# A nanobody against the helical face of a Mucor chromo domain protein

How does a binder grip a surface that is both oily and charged? This site on a chromo domain-containing protein from Mucor is mostly helical, and it mixes aromatic rings and small hydrocarbon side chains with acidic groups. Covering the nonpolar parts releases water, but burying a charge without a partner carries a cost.

The target sequence is: MYIPPELNYDSDEDSKLEAAREKLKAKYKDMRIEKVTRRFKNATGQVKYSVIWANNPIEEMVPSKALQDHKDWDLVEHFEYQQAIRAAKKDKIY

The starting binder, a 112-residue nanobody, is: EVQLVESGGGLVQAGGSLRLSCVASGITISKTLLAWYRQPPGNERDWVATIYRGYTIYADSVKGRFTVSRDNAKNTLYLQMNSLEPEDTATYYCWDFRNDIWGQGTLVTVSS

A model of the two together, with the target as the first chain:
């Protein structure tokens, strides 16, 4: 019997994902973002950012949903604004 | 809960104007990154414009004809569309970057 993956909905997986995000939010709550360097999107549409923390020179891949309530979320927004500027400039000679 | 509701779409002749509204609830739009996208019939969703704080950026295809603004007191994002062309026919969506939430869309049809 074949069940396509998109038809095999599992609400327990959604609850696990939300719980994992809340743990990550708690982990990062008191950390400060120094820089956001890259945006990644996986095959299921989930977005992650490469983040350099203020006291850690190693880049870390962090889910966007773990950062959306973070006190330095404005740095993620600024990164996305810069990406939009780059996209607009690629379409243009001026 | 976060919700975006677009309105103001309709049928308009080429050269005409429309103003679209996107009313937000569950978020405060004053400092968040918001965007307008459009999806022409049978095509992918195309970026139209981004507003971030006091800055706006437009796709080349709409620059000079479309203006994004917001009314923070009404928590509403606007898209003023002037000099409409048949190629502007699409369902228009507003998008909240922080929560990755889309509105239901509002259809704009531009007849020649």
């Amino acid at each position: 019997m074949y069940i396509p993956p998109e038809l095999n909905y599992d609400s327990d997986e959604d609850s696990k994902l939300e719980a994992a995000r809340e743990k990550l939010k708690a982990k990062y709550k008191d950390m400060r973002i120094e820089k956001v360097t890259r945006r990644f999107k996986n095959a299921t549409g989930q977005v992650k950012y490469s983040v350099i923390w203020a006291n850690n020179p190693i880049e870390e891949m962090v889910p966007s949903k773990a950062l959306q309530d973070h006190k330095d979320w404005d740095l993620v927004e600024h990164f996305e604004y810069q990406q939009a500027i780059r996209a607009a400039k690629k379409d243009k000679i001026y | 809960e976060v919700q975006l509701v677009e309105s103001g779409g309709g049928l308009v002749q080429a050269g005409g104007s429309l103003r679209l509204s996107c009313v937000a609830s569950g978020i405060t739009i004053s400092k968040t990154l918001l965007a307008w996208y459009r999806q022409p019939p049978g095509n992918e969703r195309d970026w139209v414009a981004t507003i971030y704080r006091g800055y706006t950026i437009y796709a080349d295809s709409v620059k000079g004809r479309f203006t994004v603004s917001r009314d923070n007191a009404k928590n509403t994002l606007y898209l003023q569309m002037n000099s409409l062309e048949p190629e502007d026919t699409a369902t228009y969506y507003c998008w909240d970057f922080r929560n990755d939430i889309w509105g239901q869309g509002t259809l704009v049809t531009v007849s020649s």

All structures and binding effects here are computed predictions, and none has been measured. Residues are numbered sequentially along each chain, without an antibody numbering scheme. Each candidate is built on the best design so far, called the parent, and compared with it.

## The CDR2 and CDR3 side chains

Binder Y52, in CDR2, lies against target E77, H78 and Y81. Does the Y52R substitution tend to improve or spoil predicted binding?

Result: It spoils it badly, and the candidate has no reliable modelled pose. Arginine might seem a natural partner for E77, but a flexible, charged chain probably cannot replace a ring spread across this stretch of helix.

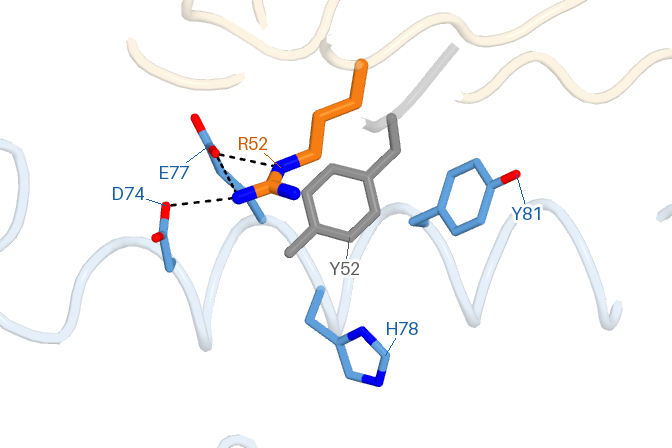
Y52R is shown near target D74, E77, H78 and Y81, with the old side chain gray, the new one orange and the target's residues blue, as in all the close-ups. In every panel, a dashed line is a polar contact in that particular model; the text counts only contacts that most of the models share.

Binder R98, in CDR3, forms a salt bridge with target D69, hydrogen bonds to the backbone of Q68, and rests against Q68 and W73. A quick check on R98K: gain, loss or wash?

Result: A predicted loss, with no trustworthy pose. Lysine keeps the charge, so the likely missing ingredient is arginine's flat guanidinium group, which can donate hydrogen bonds in several directions while lying against a ring.

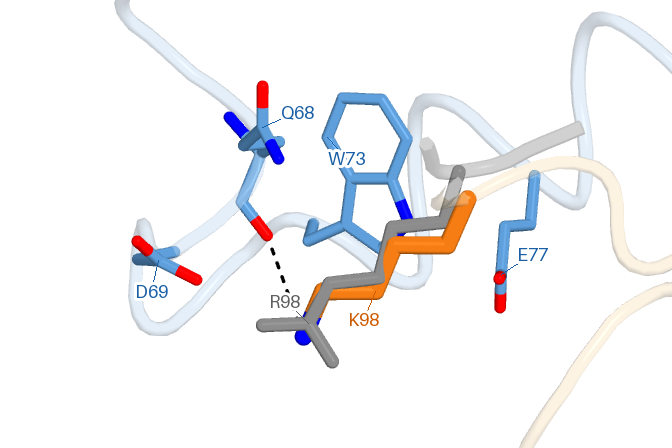
R98K is shown with target Q68, D69, W73 and E77.

Next door, binder F97 nestles among target Y49, W73, V76, E77 and E80. Would the F97W variant bind better or worse than the parent?

Result: Far worse, by prediction, and its placement is uncertain. The hollow that accommodates a phenyl ring may be too tight for the larger indole.

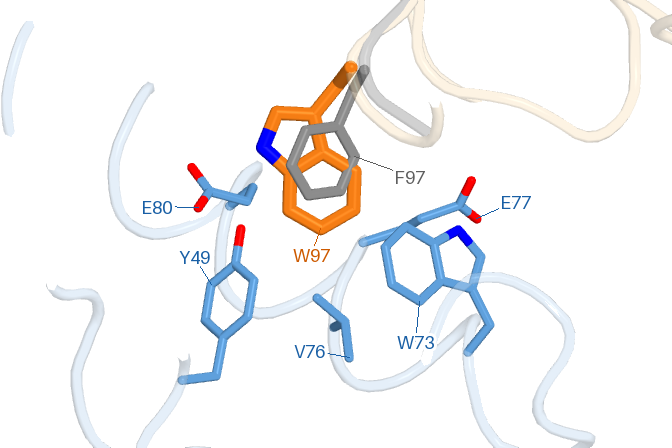
F97W, laid onto the parent's pose, is shown among target Y49, W73, V76, E77 and E80.

Binder K31, in CDR1, only grazes target E77, while R98 engages target Q68, D69 and W73. Does K31H+R98L give better affinity than the parent has?

Result: No, predicted affinity is much poorer, and no convincing pose emerges. Leucine can make neither the salt bridge nor the side-chain hydrogen bond of R98, which makes it the likelier culprit, although the pair cannot be separated.

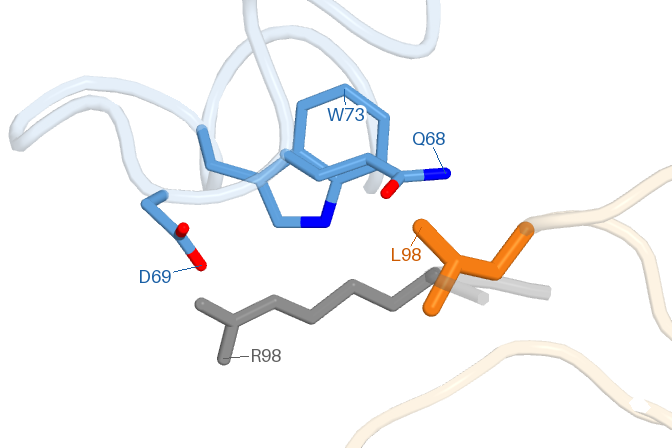
The R98L substitution is shown with target Q68, D69 and W73.

Binder R53, in CDR2, just brushes target D74. Is R53E likely to help binding or harm it?

Result: It is predicted to harm it, leaving no dependable pose. Even a light contact can matter when charges are involved, and glutamate here would presumably repel D74.

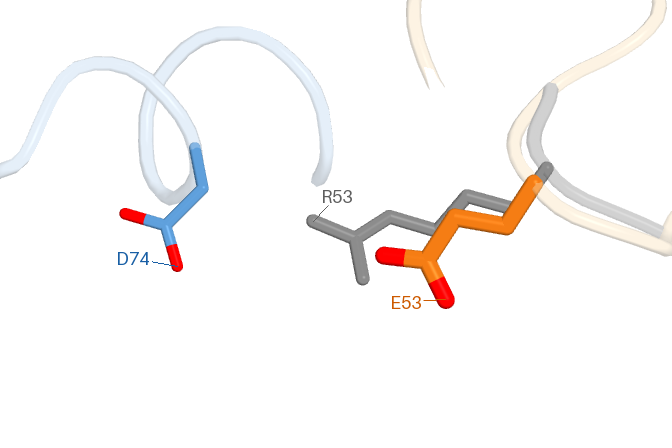
R53E is shown beside target D74.

Return to binder Y52 and its seat on target E77, H78 and Y81. Is Y52W a gain, a loss or a wash?

Result: A predicted gain, and this candidate becomes the parent. W52 keeps those contacts and adds a hydrogen bond to E77. Nearby, binder T50 now touches target Y81, and binder T56 makes a backbone hydrogen bond with it. Indole probably suits this spot because it offers both a broad face and an NH donor for the acid.

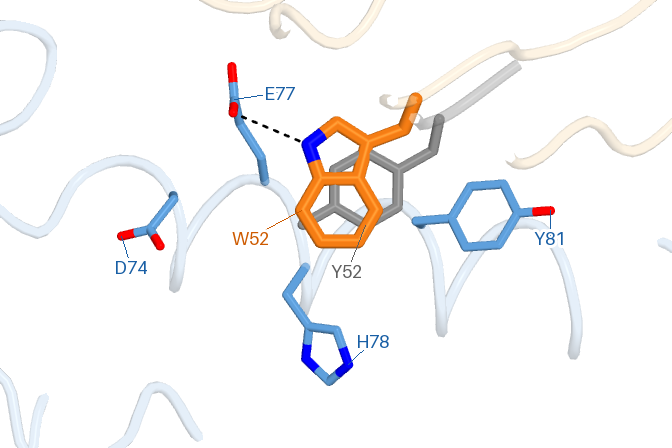
Y52W is shown with target D74, E77, H78 and Y81.

## Around target Y81 and the edges of the site

Binder L33, in CDR1, sits against target E77, E80 and Y81. With these neighbours, would L33R bind better or worse than the parent?

Result: Much worse in the prediction, with no settled pose. The glutamates look inviting, but leucine probably covers their hydrocarbon stems and the tyrosine ring, in a space ill suited to a long, charged group.

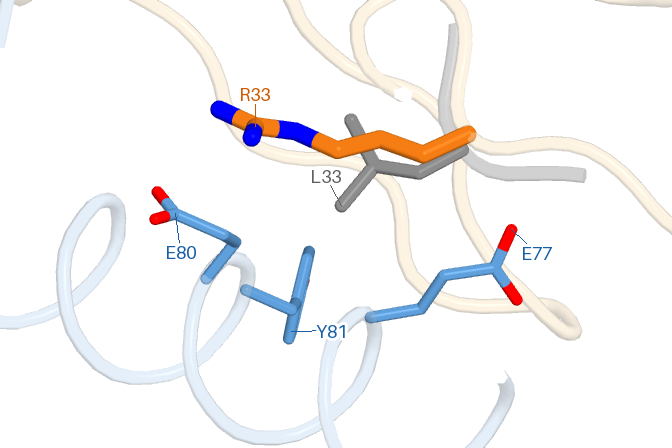
L33R, laid onto the parent's pose, is shown with target E77, E80 and Y81.

Binder N99, in CDR3, hydrogen bonds to target Q68. Does N99I raise the affinity?

Result: No, computed affinity is poorer. I99 only skims target K65 and Q68, and binder T50 loses its contact with target Y81. This polar edge seems to suit an amide better than a branched hydrocarbon.

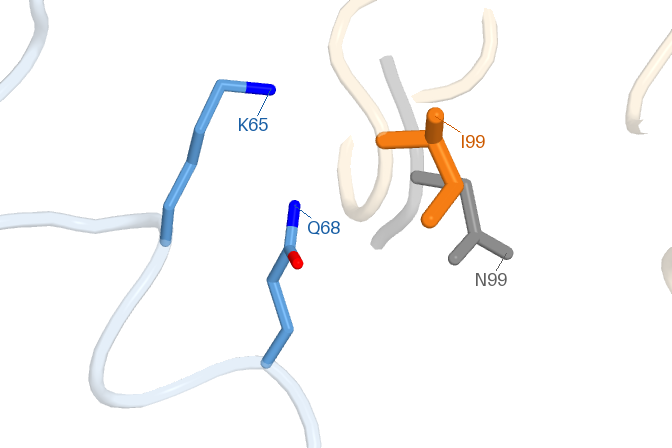
N99I is shown near target K65 and Q68.

Binder Y55, in CDR2, leans on target Y81. Should we expect Y55K to improve binding or spoil it?

Result: It improves predicted binding, and K55 is carried forward. The lysine still leans on Y81, so a ring appears unnecessary here. A positive charge may suit this acidic neighbourhood, but no new salt bridge appears, and the contacts alone do not explain the gain.

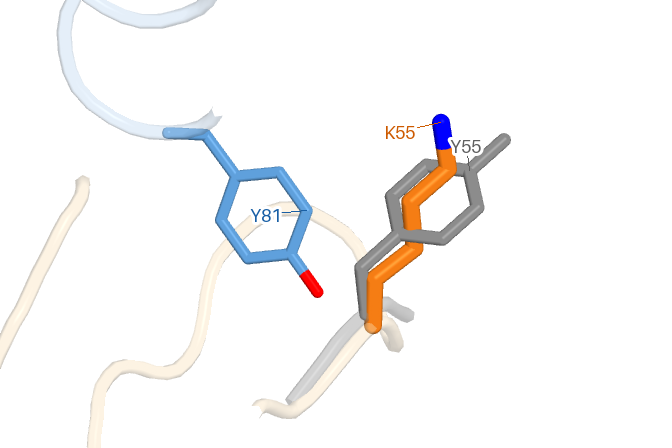
Y55K is shown against target Y81.

Binder T28, in CDR1, has no lasting contact with the target, whereas I57, in CDR2, touches target Y81, I85 and A88. What about T28I+I57V: gain, loss or wash?

Result: A computed gain, and both substitutions join the parent. I28 still makes no steady contact, while V57 rests on target Y81, A84 and I85. In the binder's framework, W47 gains contacts with target A84 and A87, and D60 with target D91. The smaller valine may let the helix settle closer, but neither substitution is tested alone, so the credit stays with the pair.

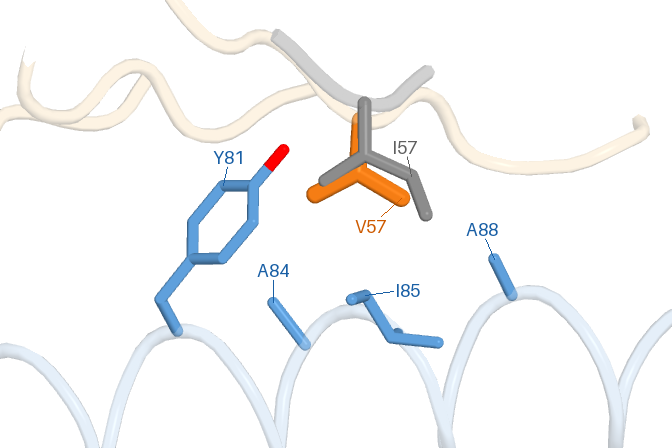
The I57V substitution is shown with target Y81, A84, I85 and A88.

In this parent, binder R53 forms a salt bridge with target D74. Would R53K bind more tightly or less?

Result: Neither; the prediction is about the same, and R53 stays. Lysine makes the same salt bridge. Taken with R53E, this suggests that the sign of the charge matters more here than the shape of the group, in contrast to position 98.

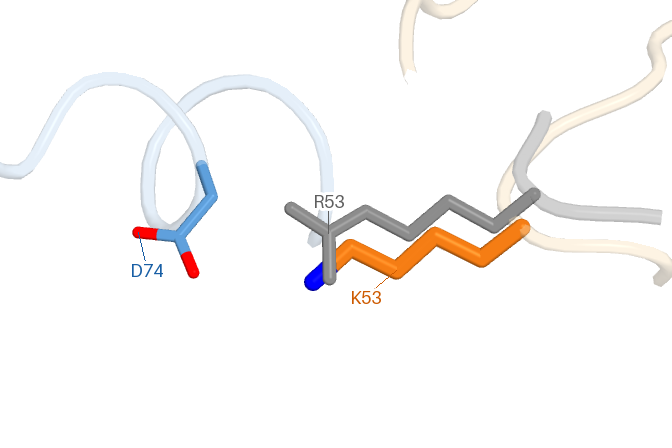
R53K is shown beside target D74.

Binder V57 touches target Y81, A84 and I85, and binder N99 now has a backbone hydrogen bond with target K65 as well as its bond to Q68. Does V57F+N99D offer better affinity?

Result: No, modelled affinity is far poorer, and the candidate cannot be placed with confidence. Phenylalanine may crowd the helix, and aspartate brings a negative charge into the vicinity of target D69. Either or both could be responsible.

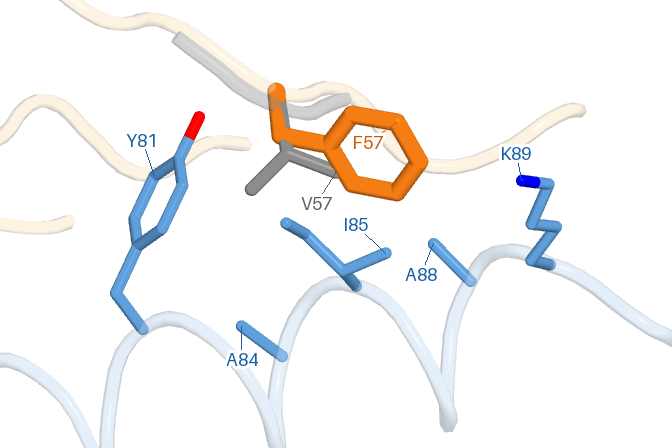
The V57F substitution is shown with target Y81, A84, I85, A88 and K89.

Consider binder L33 again, still against target E77, E80 and Y81. Does L33S tend to strengthen or weaken binding?

Result: It is predicted to weaken it severely, with no credible pose. Serine probably leaves a gap where leucine supplies nonpolar surface. Since both a long, charged residue and a small, polar one fare badly, a medium-sized hydrophobic side chain seems the best fit.

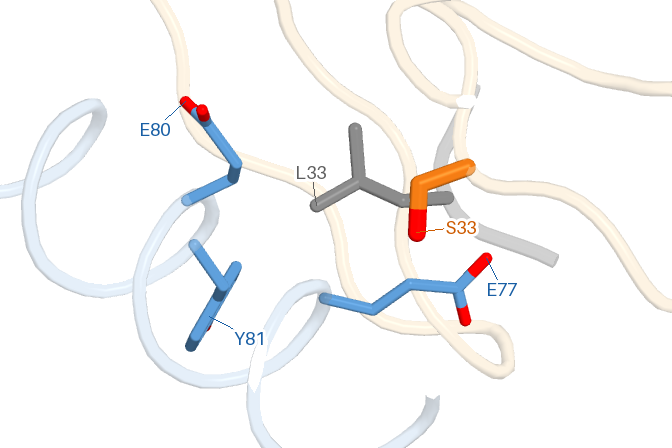
L33S is shown with target E77, E80 and Y81.

## Along the helix from target W73 to Y81

Binder T56 has its backbone hydrogen bond with target Y81, and binder F97 sits among target Y49, W73, V76, E77 and E80. Is T56I+F97V a gain, a loss or a wash?

Result: A predicted wash, so the parent is unchanged. I56 makes no steady contact, and V97 reaches only W73 and E80. The contact of binder T50 with target Y81 disappears, as does the bond from binder N99 to target K65.

In exchange, binder W95 meets target E80, R98 gains a backbone hydrogen bond with target Q68, and binder D100 hydrogen bonds to the backbone of target V47. CDR3 may be rearranging to compensate. At least in this pairing, position 97 tolerates shrinking better than it tolerated enlargement.

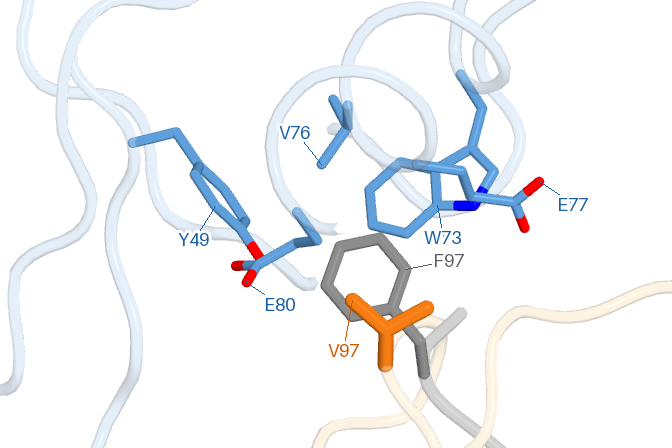
The F97V substitution is shown among target Y49, W73, V76, E77 and E80.

Binder W52 hydrogen bonds to target E77 and covers E77, H78 and Y81. Would W52H bind better or worse than the parent?

Result: Worse, as modelled. H52 still touches E77 and Y81 but loses H78 and the hydrogen bond, and binder D60 parts from target D91. Across tryptophan, tyrosine, histidine and arginine, the position seems to reward a large aromatic surface, ideally with a donor that reaches E77.

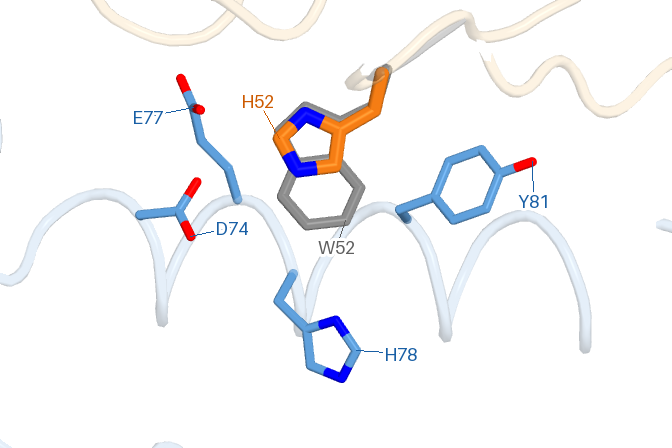
W52H is shown with target D74, E77, H78 and Y81.

Binder T32, in CDR1, makes only glancing contact with target E77. Does T32H bring better affinity?

Result: No, predicted affinity is about equal, and T32 is retained. Histidine is just as peripheral. Binder D60 loses target D91, and binder N99 loses its hydrogen bonds to target K65 and Q68, without evident cost. Those bonds may therefore be dispensable, and losing the one to Q68 may not fully explain N99I.

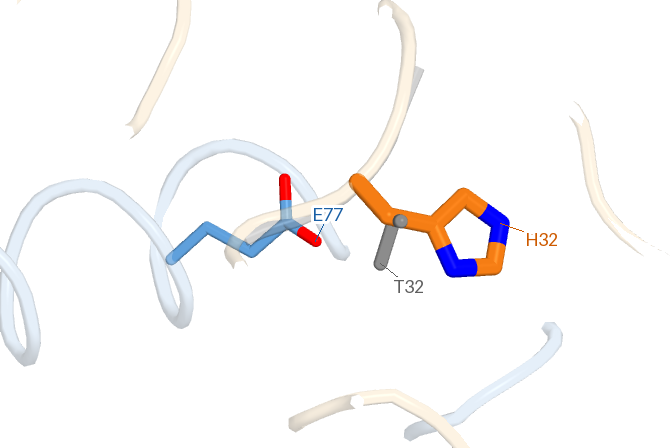
T32H is shown near target E77.

Binder T56 engages target Y81 through a backbone hydrogen bond. Does T56F tend to improve or spoil binding?

Result: It seems to do neither in the prediction, and the parent stands. F56 keeps the backbone bond and adds no contact of its own. With T56I also tolerated in its pair, this side chain probably contributes little.

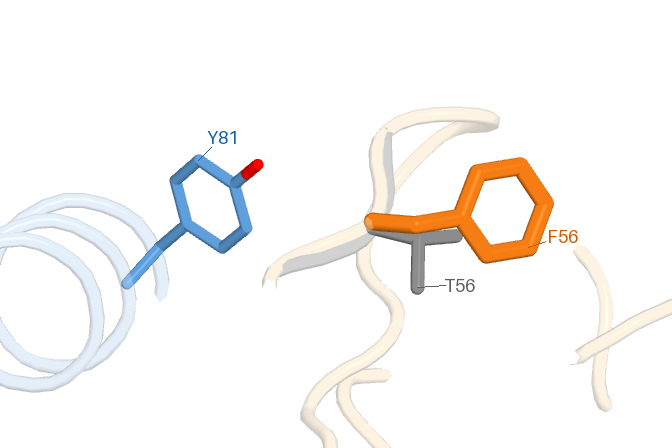
T56F is shown beside target Y81.

## The whole interface

The best design overall carries T28I+Y52W+Y55K+I57V. It is predicted to bind far better than the starting nanobody, although its modelled interface is only moderately certain.

Its sequence is: EVQLVESGGGLVQAGGSLRLSCVASGIIISKTLLAWYRQPPGNERDWVATIWRGKTVYADSVKGRFTVSRDNAKNTLYLQMNSLEPEDTATYYCWDFRNDIWGQGTLVTVSS

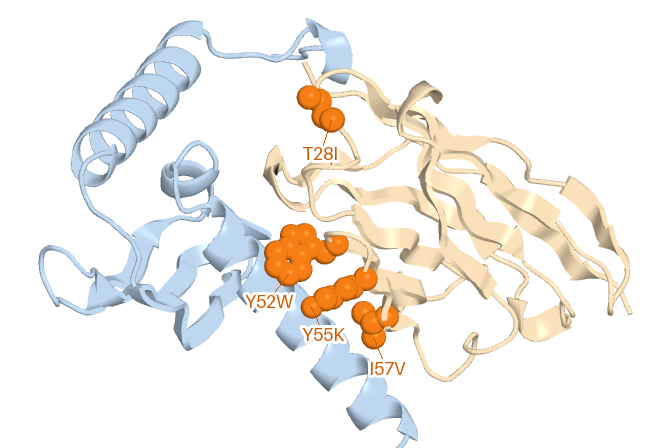
The final complex is shown with the target pale blue, the binder pale orange and the side chains that differ from the start as orange spheres.

So what does this target want from a binder? The predictions favor nonpolar cover for the helix around target E77 and Y81, with a large aromatic hydrogen-bond donor at binder position 52 and leucine at 33. Further along, a compact valine at 57 and the framework W47 lie over the patch formed by target A84, I85, A87 and A88, though the evidence for valine comes from a paired substitution. Phenylalanine at 97 fills the hollow beside target W73, and valine can stand in for it when accompanied by T56I.

Around that core, the predictions favor positive charge: arginine specifically at binder 98 for target Q68 and D69, arginine or lysine at 53 for target D74, and lysine over tyrosine at 55. Asparagine is preferred to isoleucine at 99, while positions 32 and 56 appear permissive.

The predictions argue against an acid facing target D74, a smaller ring at 52, a larger ring at 97 and a small polar residue at 33. They also argue against arginine at 33 or 52, where a nearby glutamate is apparently no reason to give up close packing.